Side-chain changes in a nanobody against a Streptomyces DinB family protein

This site on a Streptomyces DinB family protein poses a mixed chemical problem. Acidic side chains, arginines and hydrophobic rings lie close together on helices and loops, so a binder must cover nonpolar surface while compensating the polar groups it strips of water. Every structure and binding outcome described here is computed, and none is measured.

Target sequence: MSRTFERPPLLADERTSLTGWLELQRKILRWKCDGLSEEDARRSVVPTSPLMTMAGLLVHARWTEHTWLDVVFLGGDSTPNPAFDESAPEDADWSTDGVTLAQVLADYEAQCVHSDEIIAAASLDDVARHPDFPRNRANLRWILTHLIEETGRHAGHADIVRELIDGAKGYY

Starting nanobody: QVQLQESGGGLVQAGGSLRLSCAASGNTRGIDLMGWYRQAPGKEREFVAGIWFGDTYYADSVKGRFTISRDNAKNTVYLQMNSLKPEDTAVYYCAALKDWNMREYWGQGTQVTVSS

Computed backbone of the complex, before any changes:
């Protein structure tokens, strides 16, 4: 019948285009978890990337937004973001230990709402407040473009992982 | 896992030169930035020089006097410091960044002291 999600308008200003494309990627990524059991959401189906599970992709996507908006753009405290924890494994921002799929989805949605508050309060030309080079050279426009790129790339990974789990195919 | 080891610090007279080295070991794949920061007593750490994807970057205070270079085969960066001034006195730290996981790795630091 209709498309699962709407694209941003073809003729739109830059802010509407950037935020609309990001929201589309977020929705696709969340949608790829629909109908999965806890067990299947945690299945490792890519032998060379064992933490790239459906739940792991959502955990990573949450922390990627937190990294670029809370820590880099705002210059805020990195705790408890595992990407900045030197004592943790380098892939700790993929870990689903101790959390359910429902909690993973809730945490991702909460981060997306918070991210949108940060984005709405700033100009696309505002420069990140992170104290260290090279992060303090990015503006919000660059950060949004990067989040679109990374969330979309991981949505593509989710397509493959979901197909390997239960054969489900589909494009939004 | 990444360990960074600085060497080459010491005492030098103003106008002199030093060459710092930083060797990276451990899981070094995916290091996108390597560089140097410095911290004088009672001051904030400041960026000195860095290499990011082969391009070099310098703080304004050292431009023209310091040169950063990298030996990829040894996972080592060098900081050639010429025309040293007393205000260059600081502990110099090597840093590495893996962009894809935002991990920062830091060395223990090496003291540089420039006497008048």
């Amino acid at each position: 019948m209709s498309r699962t999600f709407e694209r941003p308008p073809l003729l739109a200003d830059e802010r509407t285009s950037l935020t609309g494309w990001l929201e589309l990627q977020r929705k696709i990524l969340r949608w790829k978890c629909d109908g999965l059991s806890e067990e299947d959401a945690r299945r490792s189906v890519v032998p060379t990337s064992p933490l790239m599970t459906m739940a792991g992709l959502l955990v990573h996507a949450r922390w990627t937004e937190h990294t670029w908006l809370d820590v880099v753009f705002l210059g805020g405290d990195s705790t408890p973001n595992p990407a900045f924890d030197e004592s943790a494994p380098e892939d700790a921002d993929w870990s689903t230990d101790g959390v359910t799929l429902a909690q993973v989805l809730a945490d991702y949605e909460a981060q997306c709402v918070h991210s949108d508050e940060i984005i709405a309060a700033a100009s696309l030309d505002d420069v990140a407040r992170h104290p260290d080079f090279p992060r303090n050279r990015a503006n919000l426009r660059w950060i949004l473009t990067h989040l679109i790129e990374e969330t979309g790339r991981h949505a593509g990974h989710a397509d493959i992982v979901r197909e390997l789990i239960d054969g489900a195919k589909g494009y939004y | 896992q990444v360990q960074l080891q600085e060497s080459g610090g010491g005492l030098v007279q103003a106008g002199g030169s030093l060459r710092l080295s930083c060797a990276a070991s451990g899981n070094t794949r995916g290091i996108d930035l390597m560089g140097w920061y410095r911290q004088a007593p009672g001051k904030e750490r400041e960026f000195v020089a860095g290499i990011w994807f082969g391009d070099t970057y310098y703080a304004d205070s050292v431009k023209g006097r310091f040169t950063i270079s990298r030996d990829n085969a040894k996972n080592t960066v060098y900081l050639q410091m010429n025309s040293l001034k007393p205000e260059d006195t600081a502990v110099y730290y090597c840093a590495a960044l893996k962009d894809w996981n935002m991990r920062e790795y830091w060395g223990q630091g090496t003291q540089v002291t420039v006497s008048s």

Numbering is sequential along each chain and follows no antibody scheme. Initially, binder Leu33, Phe47 and Tyr57 gather around target Phe133, while the CDR3 loop reaches target Arg135 and the stretch from Pro82 to Glu90. Each variant is made from, and compared with, the working design, meaning the best so far.

With N27Q, Y57L and E104S, predicted affinity is about unchanged. The binder gives up a CDR1 hydrogen bond to target Glu90, CDR2 packing against Phe133, and salt bridges to Arg135 and Asp132. Removing binder Glu104 from beside the similarly charged target Asp132 may offset these losses. The starting sequence is retained.

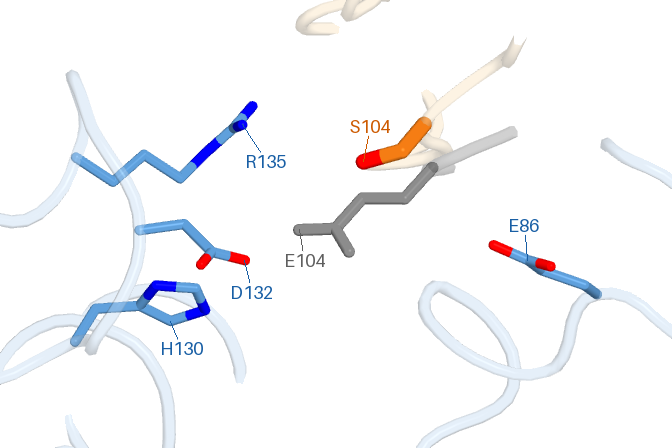
E104S is shown near target Asp132 and Arg135, with the old side chain gray, the new one orange and target residues blue. These views use one predicted model apiece and draw its polar contacts as dashes; the text goes by what most predictions agree on, which may be fewer bonds.

The variant Y57F, R103G, Y105H scores below the working design and yields no reliable model of the complex. Beforehand, binder Arg103 hydrogen-bonds to the target backbone at Pro82, Ala83, Asp85, Ala88 and Pro89. Glycine has no side chain to sustain this network, one plausible cause of the decline.

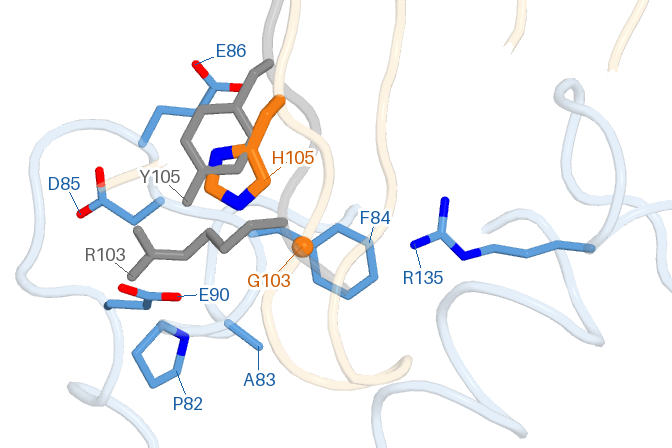
R103G and Y105H are shown with target Pro82, Ala83, Asp85 and Glu90.

Predicted affinity decreases with the CDR3 changes L97E, R103W and E104D. The binding geometry is uncertain, but tryptophan is unlikely to reproduce arginine's spread of hydrogen bonds, and the loop becomes more negative opposite several target carboxylates.

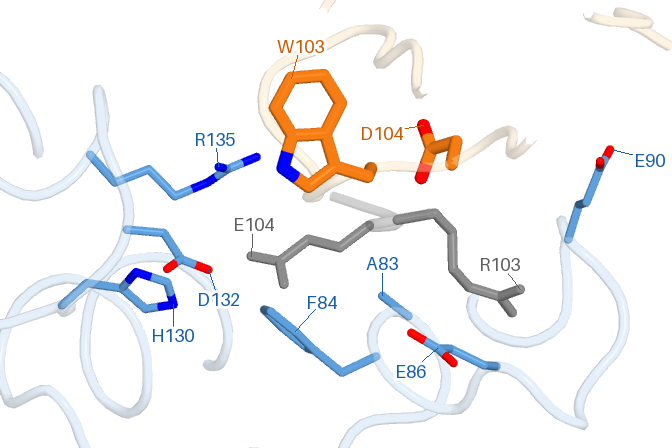
R103W and E104D are shown with target Phe84, Glu90 and Asp132.

Combining N27E, K98R and M102W leaves predicted affinity roughly level. Binder Arg98 preserves the salt bridge to target Glu90, although position 27 loses its hydrogen bond there. Binder Trp102 exchanges target Thr67 and Phe84 for Trp68 and Pro134, apparently an even trade overall. These changes are not kept.

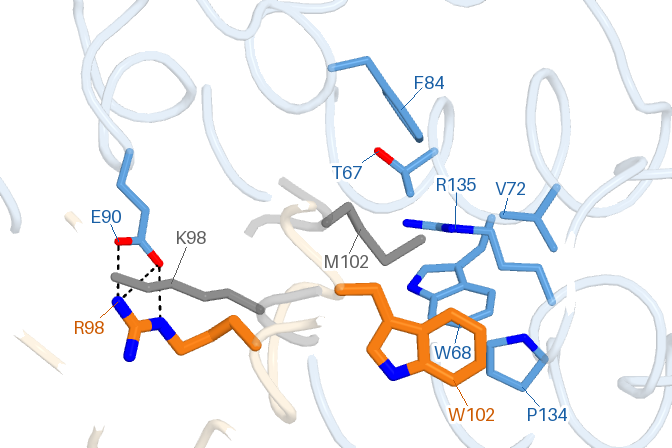
M102W and K98R are shown with target Trp68, Glu90 and Arg135.

Y57V, M102D and R103I together score below the working design. No dependable structure emerges, but the changes put a charge where binder Met102 lay against target Thr67 and Phe84, and remove both the ring of binder Tyr57 and the hydrogen-bond donors of its Arg103 side chain.

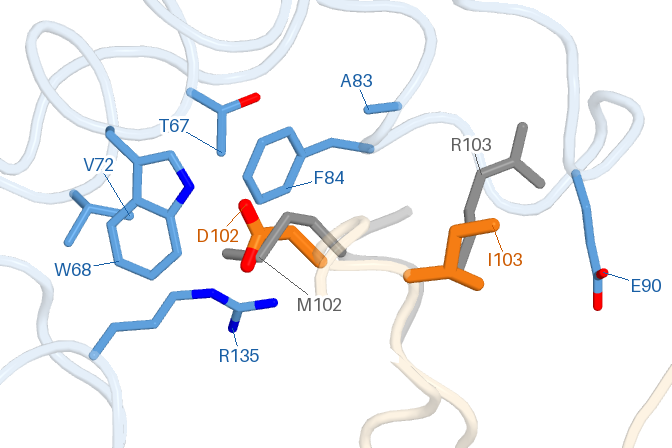
R103I and M102D are shown with target Thr67, Ala83 and Phe84.

With W100K, N101T and M102P in CDR3, predicted affinity increases greatly, and this variant becomes the working design. Binder Pro102 rests against target Thr67, Ala83 and Phe84, and its backbone hydrogen-bonds to Arg135. Binder Thr101 only grazes the surface, and Lys100 has no lasting contact. Proline may hold the loop in a complementary shape, though its contribution is not isolated.

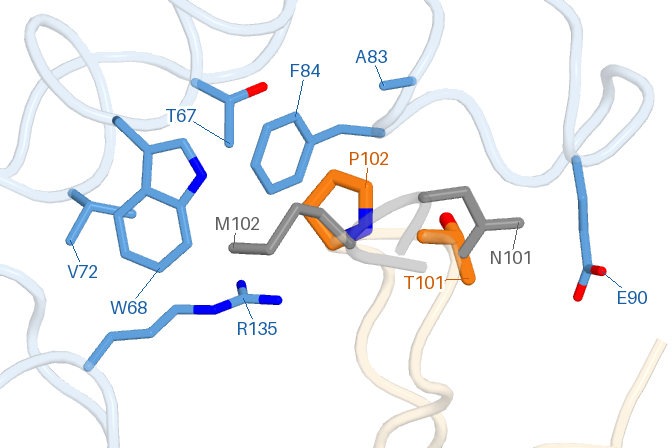
M102P and N101T are shown with target Thr67, Ala83, Phe84 and Arg135.

The combination L97E, T101N and E104L scores far below the new working design, and its placement on the target is unresolved. Binder Leu97 had been lying against target Pro134, where burying a carboxylate could be costly, but the other changes may also contribute.

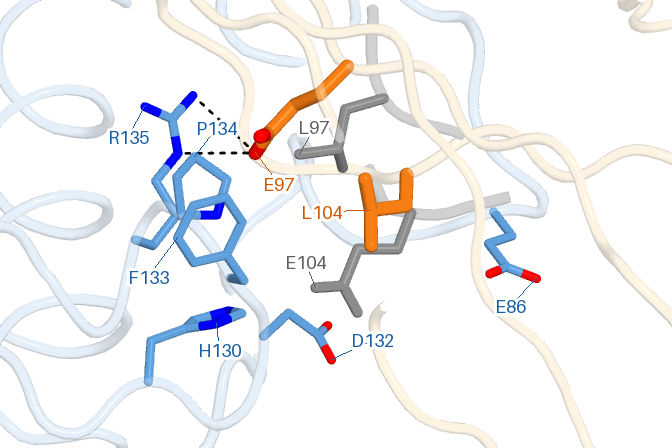
E104L and L97E are shown with target Asp132, Pro134 and Arg135.

For W52Y, T101N and P102F, predicted affinity decreases. Binder Tyr52 keeps the CDR2 packing against target Phe133 and Pro134, and binder Asn101 regains a hydrogen bond to the backbone of target Glu90. The phenylalanine reaches farther, to target Trp68 and Val72. These contacts do not explain the decline; losing proline's restraint on the loop might.

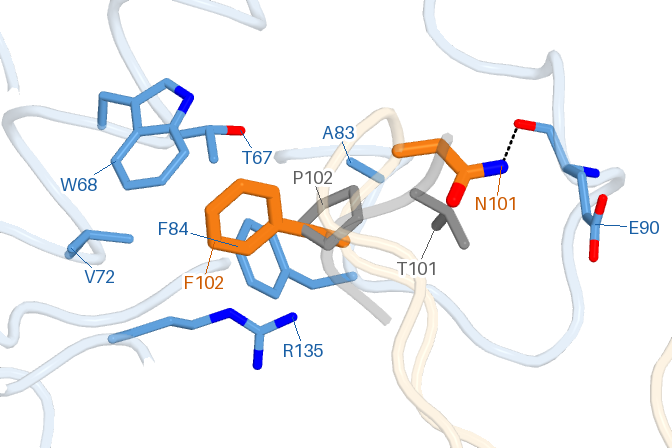
P102F and T101N are shown with target Trp68, Val72, Phe84 and Glu90.

The pair L33A and F53Y scores above the working design and is carried forward. In CDR1, binder Ala33 meets target Pro134 where leucine met Phe133, and binder Trp52 gains contact with target Trp142. Position 53 makes no steady contact before or after. The smaller side chain at 33 may let neighboring rings settle, although the two changes are not separated.

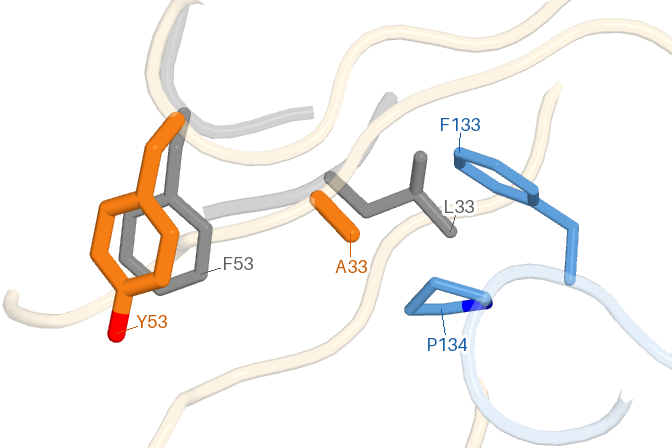
L33A and F53Y are shown with target Phe133 and Pro134.

Predicted affinity decreases sharply with Y57R, L97I and Y105S, and the complex cannot be modelled with confidence. Arginine replaces a ring that lay against target Phe133 and may be repelled by nearby Arg137. Serine is probably too short to keep the hydrogen bond from binder Tyr105 to target Glu90.

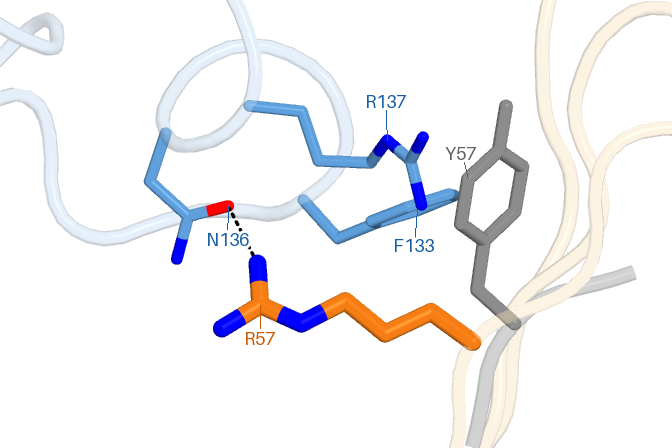
Y57R is shown with target Phe133, Asn136 and Arg137.

The variant W52Y, Y57F, E104L scores far below the working design. Both new rings still touch target Phe133, but contact with target Trp142 disappears, as do the salt bridges from binder Glu104 to target Arg135 and from binder Arg45 to target Asp132. Position 57 also loses its hydroxyl. This variant alone cannot show which loss matters.

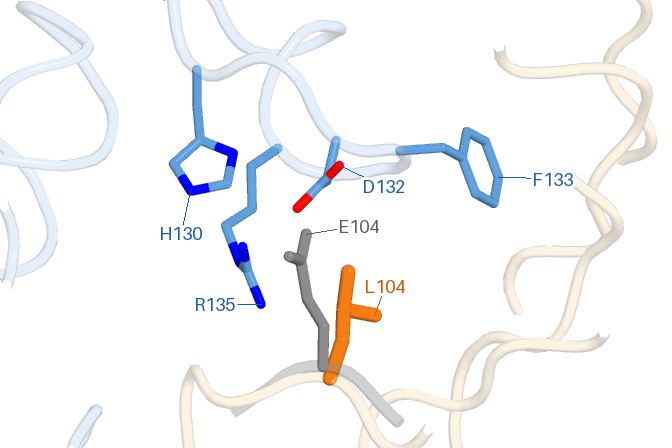
E104L is shown with target His130, Asp132, Phe133 and Arg135.

With I51W, P102Q and R103I, predicted affinity decreases. Binder position 51 stays peripheral, and Gln102 retains contact with target Thr67 and Phe84. Binder Ile103 lies against target Phe84, Asp85 and Glu86 without arginine's hydrogen bonds to the backbone, suggesting that packing is a poor substitute here.

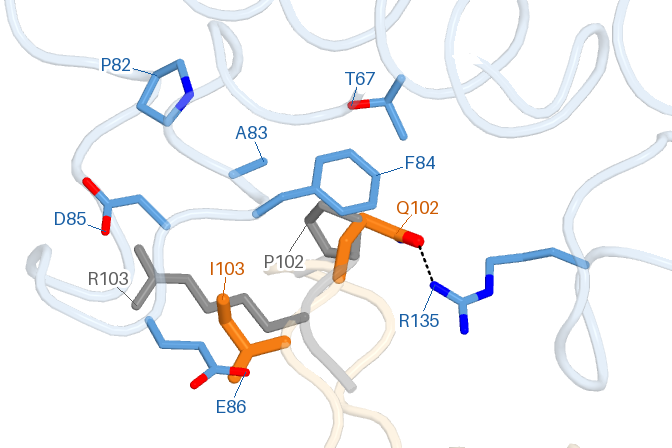
R103I and P102Q are shown with target Thr67, Phe84, Asp85 and Glu86.

Together, W52Y, L97A and E104L score above the working design, and all three are kept. Binder Ala97 still touches target Pro134 but no longer packs against Arg135, which now hydrogen-bonds to the binder backbone at Lys98 and Asp99 instead of Pro102. Binder Leu104 meets target Asp132 without charge repulsion. The Trp142 contact and both salt bridges are lost just as in the earlier variant with W52Y and E104L, so those losses appear tolerable. The contrast points to a benefit from Ala97, a cost from Phe57, or both.

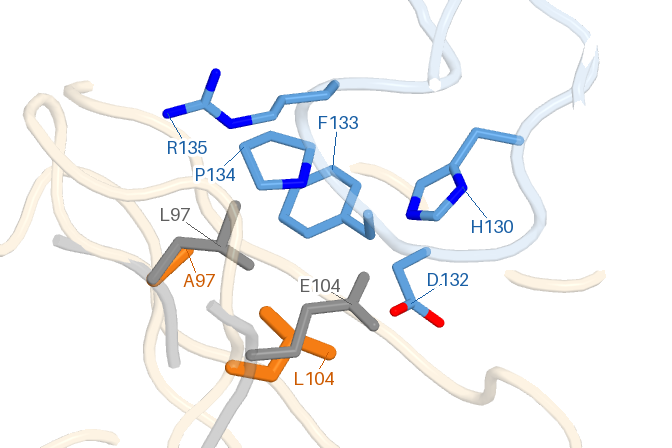
E104L and L97A are shown with target Asp132, Pro134 and Arg135.

Predicted affinity decreases with Y52F and Y57H in CDR2. The rings keep their target partners, Phe133 and Pro134 for position 52 and Phe133 and Arg137 for position 57. The contacts therefore offer no explanation, though the missing hydroxyls or histidine's smaller ring could matter.

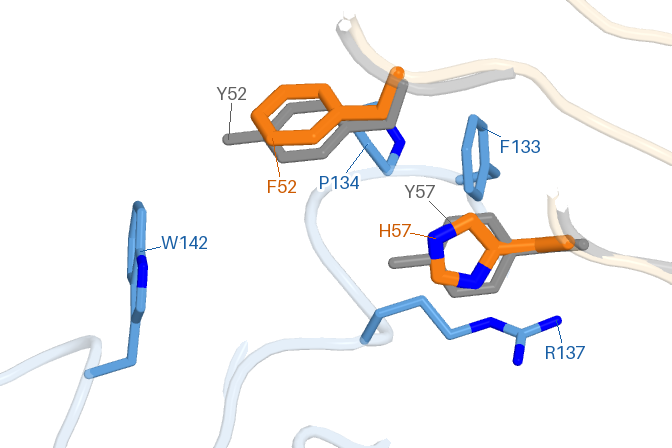
Y52F and Y57H are shown with target Phe133, Pro134 and Arg137.

P102Q with R103L scores below the working design. Binder Leu103 touches target Phe84 and Glu86, but arginine's hydrogen-bond network is gone. Target Arg135 gains binder Gln102 and Asp32 as partners while losing the backbone of binder Asp99 and Thr101, and the gains seem insufficient.

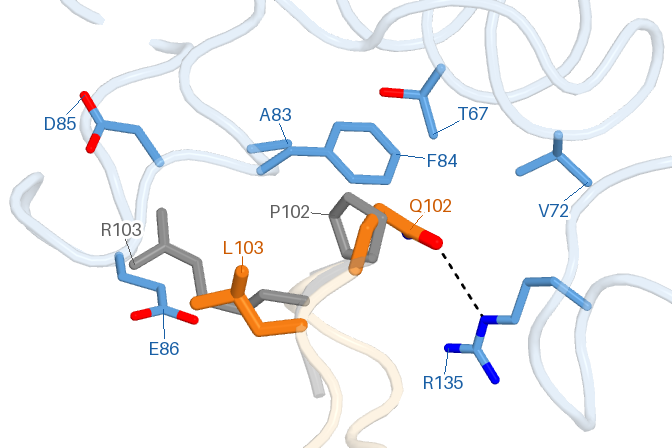
R103L and P102Q are shown with target Phe84, Glu86 and Arg135.

With Y57F, A97F and K100S, predicted affinity decreases steeply. Binder Phe97 lies against target Pro134 and Arg135, while binder Lys98 loses both its salt bridge to target Glu90 and its backbone hydrogen bond to Arg135. Bulk at 97 may displace the loop, although Y57F again accompanies a large decline despite keeping its contacts.

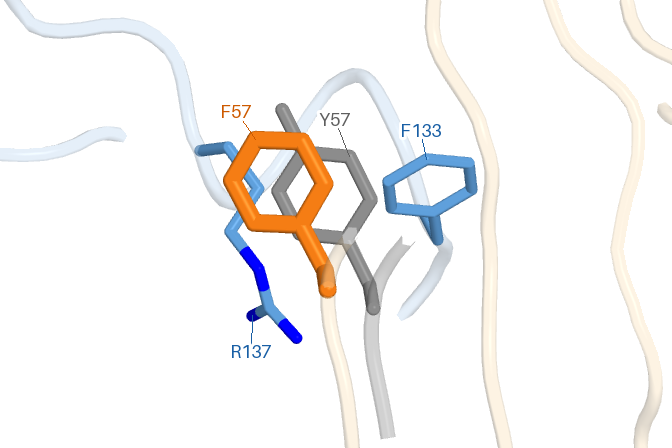
Y57F is shown with target Phe133 and Arg137.

The best design overall carries L33A, W52Y, F53Y, L97A, W100K, N101T, M102P and E104L. It scores far above the starting nanobody, and its interface is predicted with confidence.

Final nanobody: QVQLQESGGGLVQAGGSLRLSCAASGNTRGIDAMGWYRQAPGKEREFVAGIYYGDTYYADSVKGRFTISRDNAKNTVYLQMNSLKPEDTAVYYCAAAKDKTPRLYWGQGTQVTVSS

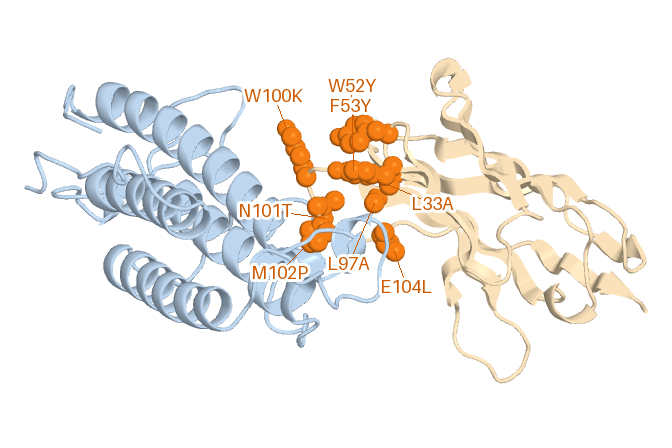
The final complex is shown with the target pale blue, the binder pale orange and side chains that differ from the start as orange spheres.

The predictions favor a binder that encloses target Phe133 and Pro134 with aromatic rings, Phe47, Tyr52 and Tyr57, alongside small alanines at 33 and 97. In CDR3 they favor Pro102 against target Thr67, Ala83 and Phe84, and Arg103 donating hydrogen bonds to the target backbone. Binder Lys98 and Tyr105 engage target Glu90, the CDR3 backbone receives target Arg135, and an uncharged leucine at 104 is accommodated beside target Asp132 when paired with Ala97.

Because the changes come in groups, the cautions are inferences. Every variant that replaces binder Arg103 or Pro102 scores lower, as does every one with glutamate or phenylalanine at 97. Replacing binder Tyr57 is at best neutral. Added bulk and extra contacts do not reliably raise predicted affinity at this site.